# An antibody Fv at the surface of a demethylase

The starting design is an antibody Fv that sets loops from its heavy chain (HC) and light chain (LC) against the helices, strands and loops of a demethylase, or possibly one domain of it. All structures and binding effects here are computed, and none is measured.

Target sequence: MLEIDNNKEFKILRLNKQEILKIGGCGICDSCNKALSNDGFMICVLFSCYCEKCYQEWYKVAINHEEDREIEKDVYENIKSKIKT

Starting design: VH: QVQLVQSGAEVKKPGASVKVSCKAFGYTFTDYDLHWVRQAPGQGLEWVGWIYPELSSTRYAQKFQGRVTMTRDTSISTAYMELSRLRSDDTAVYYCARIKTPYSGALGSWGQGTMVTVSS VL: DIQMTQSPSSVSASVGDRVTIACQASQYNPYFLNWYQQRPGKAPQLLIYKASTLQSGVPSRFSGSGSGTDFTLTINSLQPEDFATYYCQQKYFGQWTFGGGTKLEIK

Predicted starting complex, target first:
Amino acid sequence: MLEIDNNKEFKILRLNKQEILKIGGCGICDSCNKALSNDGFMICVLFSCYCEKCYQEWYKVAINHEEDREIEKDVYENIKSKIKT
Amino acid sequence: QVQLVQSGAEVKKPGASVKVSCKAFGYTFTDYDLHWVRQAPGQGLEWVGWIYPELSSTRYAQKFQGRVTMTRDTSISTAYMELSRLRSDDTAVYYCARIKTPYSGALGSWGQGTMVTVSS
Amino acid sequence: DIQMTQSPSSVSASVGDRVTIACQASQYNPYFLNWYQQRPGKAPQLLIYKASTLQSGVPSRFSGSGSGTDFTLTINSLQPEDFATYYCQQKYFGQWTFGGGTKLEIK
């Protein structure tokens, strides 16, 4: 898994198909419903895994909200823990 | 303050299509996902899908994939759900609902519902 | 696939009673676990989100809790306006799933 730095302070993880399946994803993009060709982008604040195109489109318009930071952090820690075990 | 106003009841024959509208008031229409949820008479709630009006991106429940199309017209703050190849078990009240915040999983504001009846 | 098992399917109670409604999710995600109230002939209304946070304007007699995949809605001191159908709902990745509902009827 690869942690993706960004200037909006979102918790984003780039995951391969095995990692996505391990955390309960089904190998499709949660935005466009198309099969993931390789890696997915776990957007922790959404509890969603997007393909690269849908992640970039979402990121372009996304605004980080203070009220979501605690939940995002909790999801992020939970996902990382599941992948490491 | 947030208000969602839906189109009137529809009566359709099997095999036809129906298009339900949902006009949004009191917020920036393009900032929030709009969901569609249906309820057959005497039954529970069933999620149909969502549209994100800013990007016109959509996600549909697998059961409806290939029969439902969600669209919007941002100039009049209106979302649409079209369901094709109707059958009698599509008889339901169809609700539009706005997500509470851009990233919550909760449906915070609901339209009044649109009854769609499919009968021969 | 998320499955939401809600129980009981119906309950009869009196004004002033305490009622507990259960919801069991097949996947752990309390952050996106919500409760809705639907009065007869009306649209659903959001009651509780994030398992335990009350929506604005909801009376404090309502509460939500959860442990693992087991969640409860509790209504203390029932009022006449609380007789309705209650639904739990979860988002898990791209899946949005409602429980089967619990109809709360006056005894």

Numbering runs sequentially along each chain. Binder residues carry HC or LC, and unlabelled residues belong to the target.

HC Tyr103, in CDR-H3, lies among Phe10, Val45, Leu46, Trp58, His65 and Asp68 and hydrogen-bonds to the Ile63 backbone. LC Phe93, in CDR-L3, rests on the Ile23–Gly25 loop and the strand surface around Met42 and Phe47. HC Arg59 forms a salt bridge with Asp30, while LC Tyr31 lies along the helix bearing Ile71, Asp74 and Val75. Each trial modifies the best design so far, called the reference, and is judged against it.

## CDR-H3 and the light-chain aromatics

In trial 1, HC Thr101→Tyr and LC Asn29→Met sharply reduce predicted binding. The tyrosine leans on Glu67, but the methionine gives up the asparagine's contact with Phe47. HC Tyr103 also loses Trp58, Asp68 and its bond to Ile63, suggesting that a bulky neighbour may unseat it.

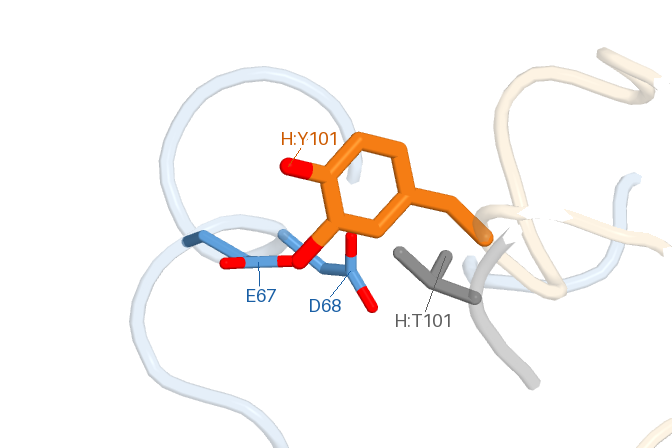
HC Thr101→Tyr beside Glu67 and Asp68, with the old side chain gray, the new one orange and target residues blue. Each close-up shows one of several predicted models, with close polar atoms joined by dashes; the text goes by what most predictions agree on, which may be fewer bonds.

Trial 2 combines HC Thr58→Leu, HC Tyr103→Ile, LC Tyr31→Arg and LC Phe93→Leu, and predicted affinity worsens greatly. HC Ile103 no longer reaches Phe10, Leu46 or Trp58, and LC Leu93 keeps only Met42 and Phe47. A backbone hydrogen bond from HC Leu58 to Asn33 and a salt bridge from LC Arg31 to Asp74 apparently cannot repay the lost aromatic packing.

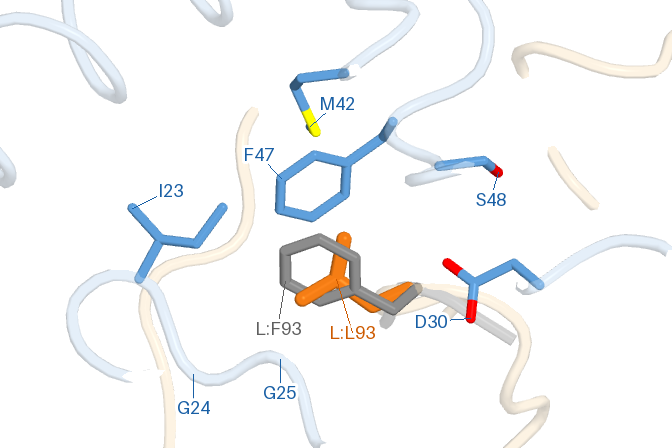
LC Phe93→Leu with Ile23–Gly25, Met42 and Phe47.

In trial 3, HC Tyr103→Val with LC Phe32→Leu severely weakens modelled binding. The leucine still meets Phe47. The valine touches Val45, Asp68 and Ile71 and makes a main-chain hydrogen bond with Val45, but abandons most of the tyrosine's partners. Its short reach is the likelier cause, although the two mutations are not tested separately.

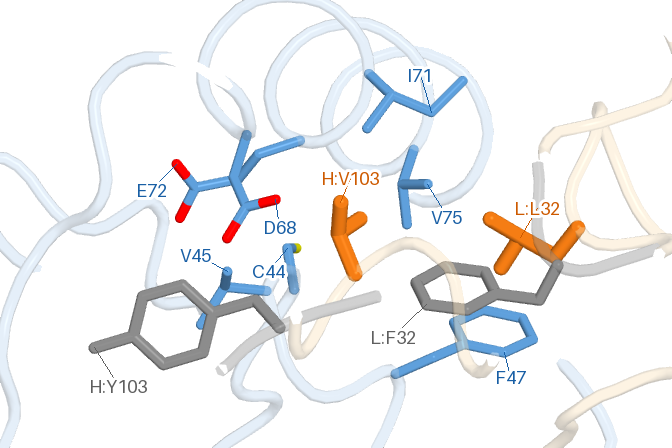
HC Tyr103→Val and LC Phe32→Leu near Val45, Phe47, Asp68 and Ile71, with the old binder laid onto the new pose.

Trial 4 introduces HC Glu54→Trp, HC Arg59→Thr, HC Tyr103→Leu and LC Phe93→Gln, which are predicted to make the Fv bind far worse. No reliable placement emerges, so new contacts cannot be described. Removing both well-packed rings along with the charge facing Asp30 plausibly leaves too little to hold the Fv in place.

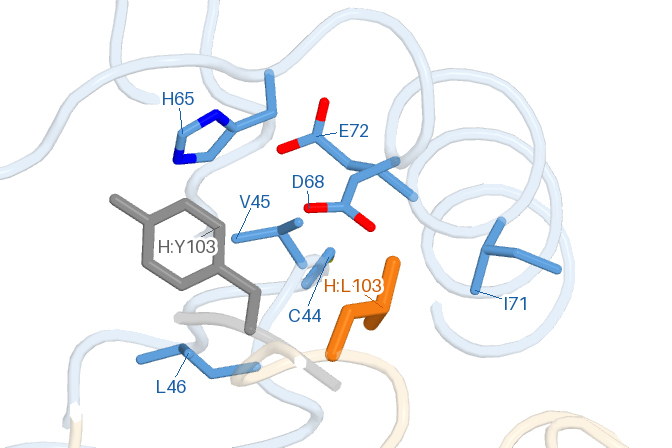
HC Tyr103→Leu near Val45, Leu46, His65 and Asp68, with the variant laid onto the reference pose.

## Around the Asp30 loop

The Fv of trial 5, bearing HC Arg59→Asp and LC Gly94→Ile, is expected to engage the target less tightly than the reference. The arginine's salt bridge and its hydrogen bonds to Asn33 and the Cys29 backbone disappear, and the shorter aspartate, probably repelled by Asp30, finds no lasting partner. The isoleucine settles against Asp30, but LC Lys91 loses its bond to Ser48.

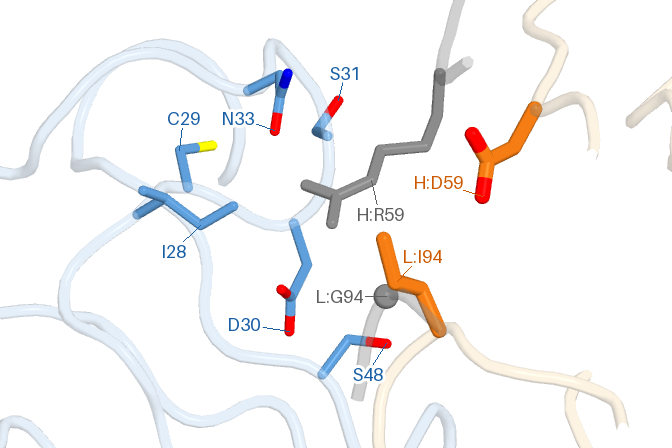
HC Arg59→Asp and LC Gly94→Ile with Cys29, Asp30, Asn33 and Ser48.

After HC Trp50→Arg, HC Pro102→Asn, HC Tyr103→Phe and LC Phe93→Ser in trial 6, computed binding is much weaker. The pose is too uncertain to show whether the arginine finds Asp30, which the tryptophan only grazes. Serine is unlikely to cover the surface under LC Phe93, and the cost of removing the HC Tyr103 hydroxyl cannot be singled out.

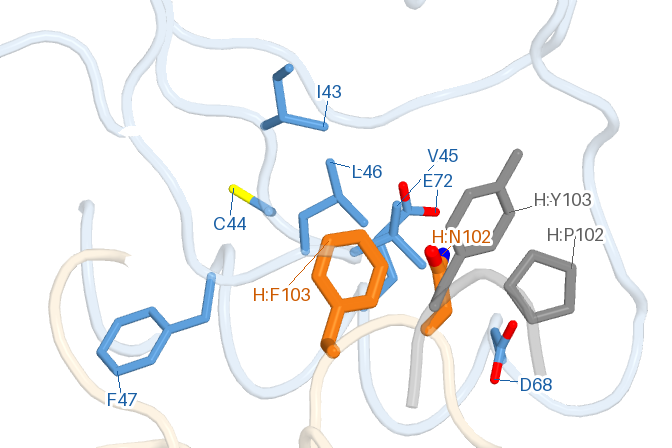
HC Tyr103→Phe and HC Pro102→Asn near Val45, Leu46 and Asp68, with the variant superimposed on the reference pose.

## The Gly24 loop

In trial 7, LC Tyr92→Trp boosts predicted binding. Like the tyrosine, the tryptophan lies against Gly24 and Phe47, but its hydrogen bond goes to the backbone of Gly24 instead of Ile23. Glycine leaves the main chain accessible, which may suit a broad, flat indole with its own hydrogen-bond donor. This lone mutation accounts for the gain and enters the reference.

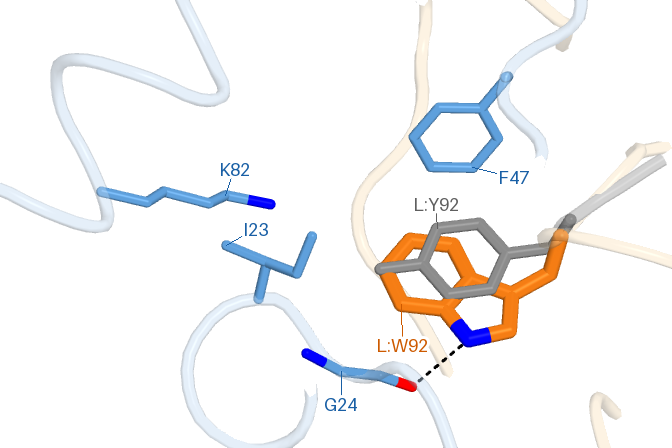
LC Tyr92→Trp with Ile23, Gly24, Phe47 and Lys82.

## CDR-H2 and the CDR3 loops

Trial 8 pairs HC Glu54→Gly with HC Ser104→Val, and predicted affinity falls steeply. Glycine has no side chain to lay on Val61. Valine cannot reproduce the serine's hydrogen bond to Asp68 and also loses Ile71. Either change could be responsible.

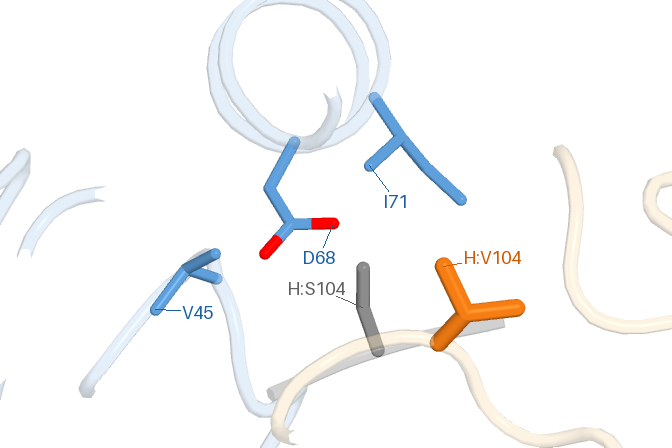
HC Ser104→Val with Val45, Asp68 and Ile71.

In trial 9, HC Tyr52→Val, HC Arg59→Asp, LC Lys50→Ile and LC Trp92→Phe greatly weaken modelled binding. HC Asp59 bonds to Asn33, but the salt bridge to Asp30 is gone, as are those from LC Lys50 to Glu70 and Asp74. LC Phe92 keeps Phe47 and releases Gly24, while HC Tyr103 slips from Phe10, Leu46 and Trp58. Stripping positive charge from opposite these acidic residues probably contributes.

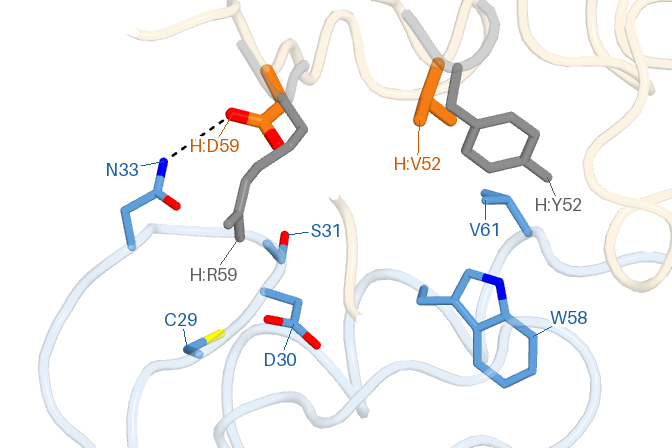
HC Arg59→Asp and HC Tyr52→Val with Asp30, Asn33, Trp58 and Val61.

Trial 10 introduces HC Glu54→Asp and LC Phe93→Leu, which are predicted to make the Fv bind much worse. Both look conservative, yet no dependable pose results. In trial 2 the same leucine fails to cover Ile23–Gly25, so the missing ring is a reasonable suspect, though the shorter acid near Val61 may share the blame.

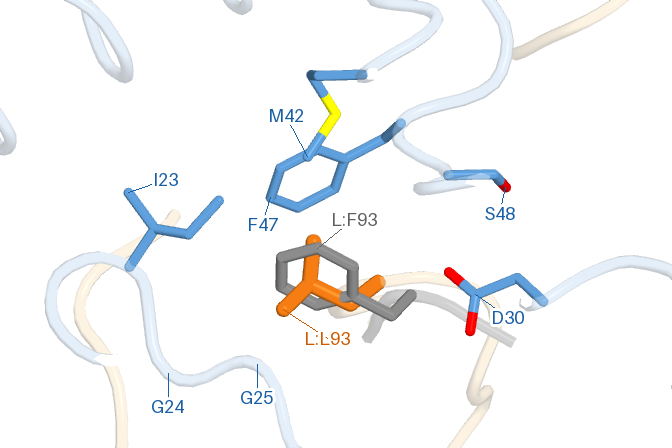
LC Phe93→Leu with Ile23–Gly25, Asp30, Met42, Phe47 and Ser48.

## The helical faces at Leu46, Val61 and Ile71

Bearing HC Asp33→Tyr and LC Tyr31→Phe, the Fv of trial 11 is expected to engage the target more tightly than the reference. Where the aspartate has no stable partner, the tyrosine reaches Leu46. LC Phe31 keeps Asp74 and Asn78, which its predecessor touches in the reference, and exchanges Val75 for Ile71. Better burial of nonpolar surface is a plausible reason, though neither mutation can be credited alone. Both are carried forward.

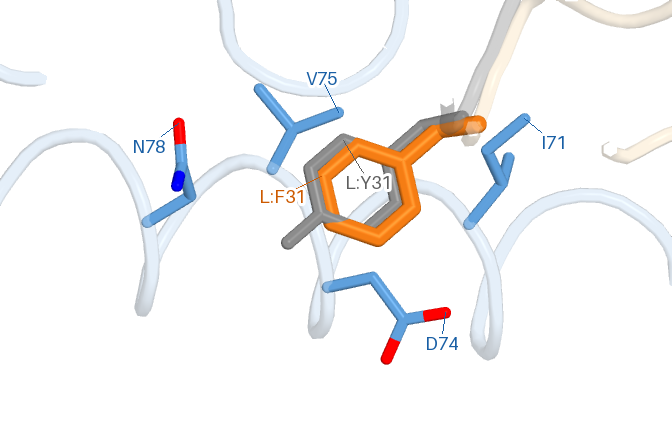
LC Tyr31→Phe with Ile71, Asp74, Val75 and Asn78.

After HC Glu54→Ala, HC Ile99→Gly, HC Lys100→Arg and LC Gln95→Asp in trial 12, computed binding is stronger. Alanine preserves the Val61 contact that glycine loses in trial 8, so a methyl group seems sufficient. The other mutated residues have no persistent target contact before or after, and direct contacts do not explain the gain. The loops may settle differently, since HC Tyr33 now hydrogen-bonds to Trp58, HC Tyr52 rests against it, and HC Asp31 meets His65, while some other contacts lapse. All four mutations join the reference.

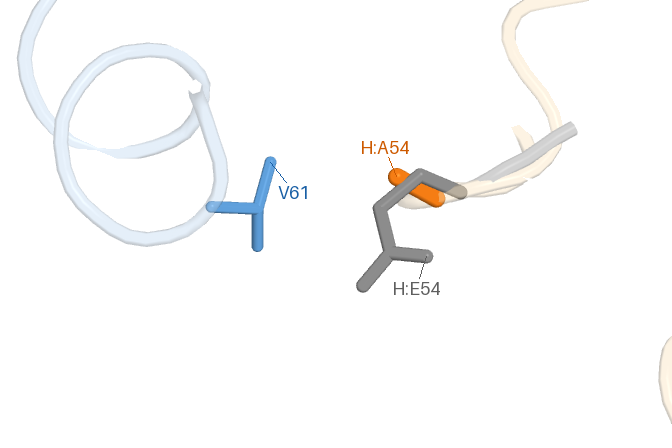
HC Glu54→Ala beside Val61.

## The surface around Trp58 and His65

In trial 13, HC Arg59→Gln and HC Tyr103→Arg sharply reduce predicted binding. The glutamine retains hydrogen bonds to Asn33 and the Asp30 backbone. HC Arg103 keeps Val45, Leu46, Asp68 and the Ile63 bond, but loses Phe10, Trp58 and His65. Length and hydrogen bonding appear to be poor substitutes for a ring among these aromatic residues.

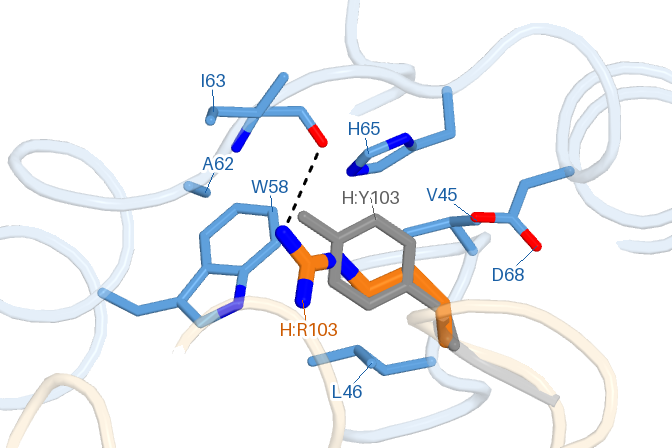
HC Tyr103→Arg with Val45, Leu46, Trp58, Ile63, His65 and Asp68.

Trial 14 makes HC Tyr33→Phe alone, and predicted affinity is roughly maintained. The ring stays on Leu46 while the hydrogen bond to Trp58 disappears, implying that the hydroxyl adds little. The reference keeps its tyrosine.

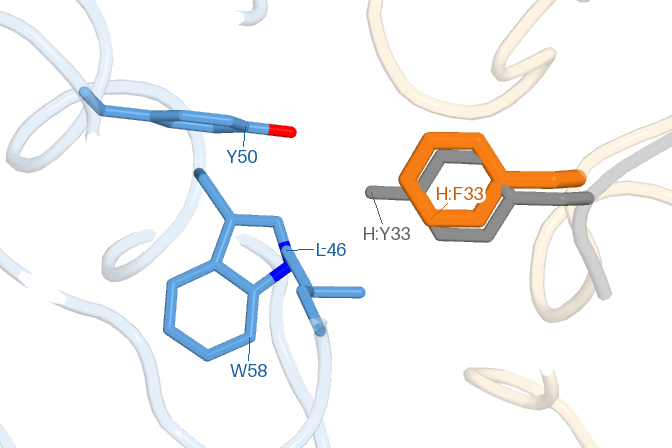
HC Tyr33→Phe with Leu46, Tyr50 and Trp58.

In trial 15, HC Pro102→Asn with HC Tyr103→Asn weakens modelled binding. HC Asn102 hydrogen-bonds to His65 and the Ile63 backbone. HC Asn103 bonds to Asp68 and touches Val45 and Leu46, but falls short of Phe10 and Trp58. The new polar bonds, which must compete with water, apparently do not make up for the ring.

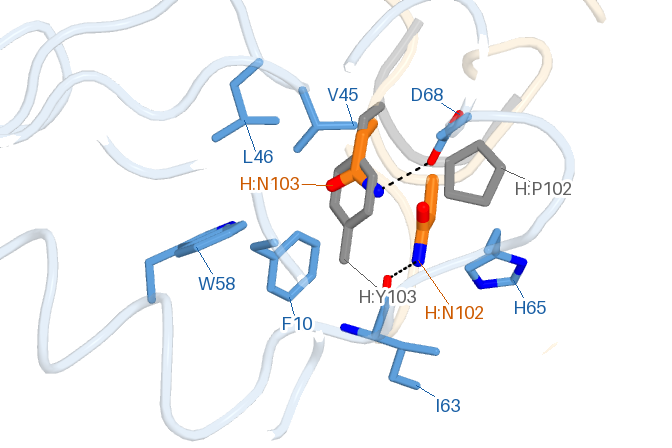
HC Tyr103→Asn and HC Pro102→Asn with Phe10, Trp58, Ile63, His65 and Asp68.

## The interface as a whole

The best design is that of trial 12, predicted to bind far better than the start. It carries HC Asp33→Tyr, HC Glu54→Ala, HC Ile99→Gly, HC Lys100→Arg, LC Tyr31→Phe, LC Tyr92→Trp and LC Gln95→Asp.

Final design: VH: QVQLVQSGAEVKKPGASVKVSCKAFGYTFTDYYLHWVRQAPGQGLEWVGWIYPALSSTRYAQKFQGRVTMTRDTSISTAYMELSRLRSDDTAVYYCARGRTPYSGALGSWGQGTMVTVSS VL: DIQMTQSPSSVSASVGDRVTIACQASQYNPFFLNWYQQRPGKAPQLLIYKASTLQSGVPSRFSGSGSGTDFTLTINSLQPEDFATYYCQQKWFGDWTFGGGTKLEIK

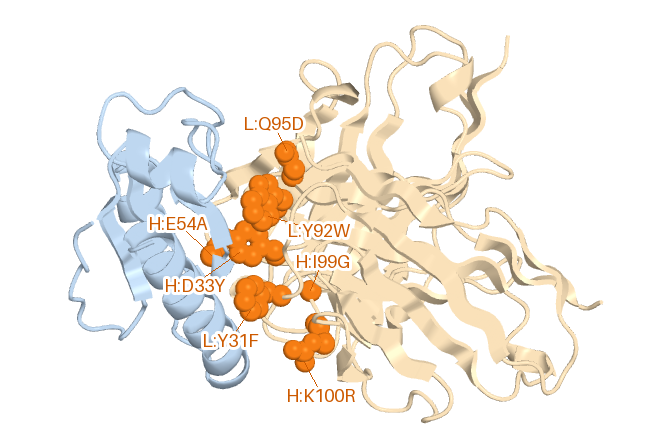
The final complex, with the target pale blue, the binder pale orange and side chains that differ from the start as orange spheres.

The predictions favor an interface carried by aromatic rings: HC Tyr103 reaching Phe10 and Trp58, and LC Phe93 spanning the Gly24 loop and the strand surface. Every variant replacing either fares worse, though always alongside other mutations. Tryptophan at LC 92 has the most direct support. Tyrosine and phenylalanine serve about equally at HC 33 over Leu46, and phenylalanine fits at LC 31 along the Ile71 helix.

Around the rings, the predictions favor keeping partners for the target's acids, with HC Arg59 near Asp30, LC Lys50 near Asp74 and HC Ser104 near Asp68. Alanine suffices at HC 54 against Val61. On the evidence of combined mutations, they disfavor a bulky residue at HC 101, an acid at HC 59, and aliphatic or polar replacements for the rings at HC 103 and LC 93, even where these bring new hydrogen bonds.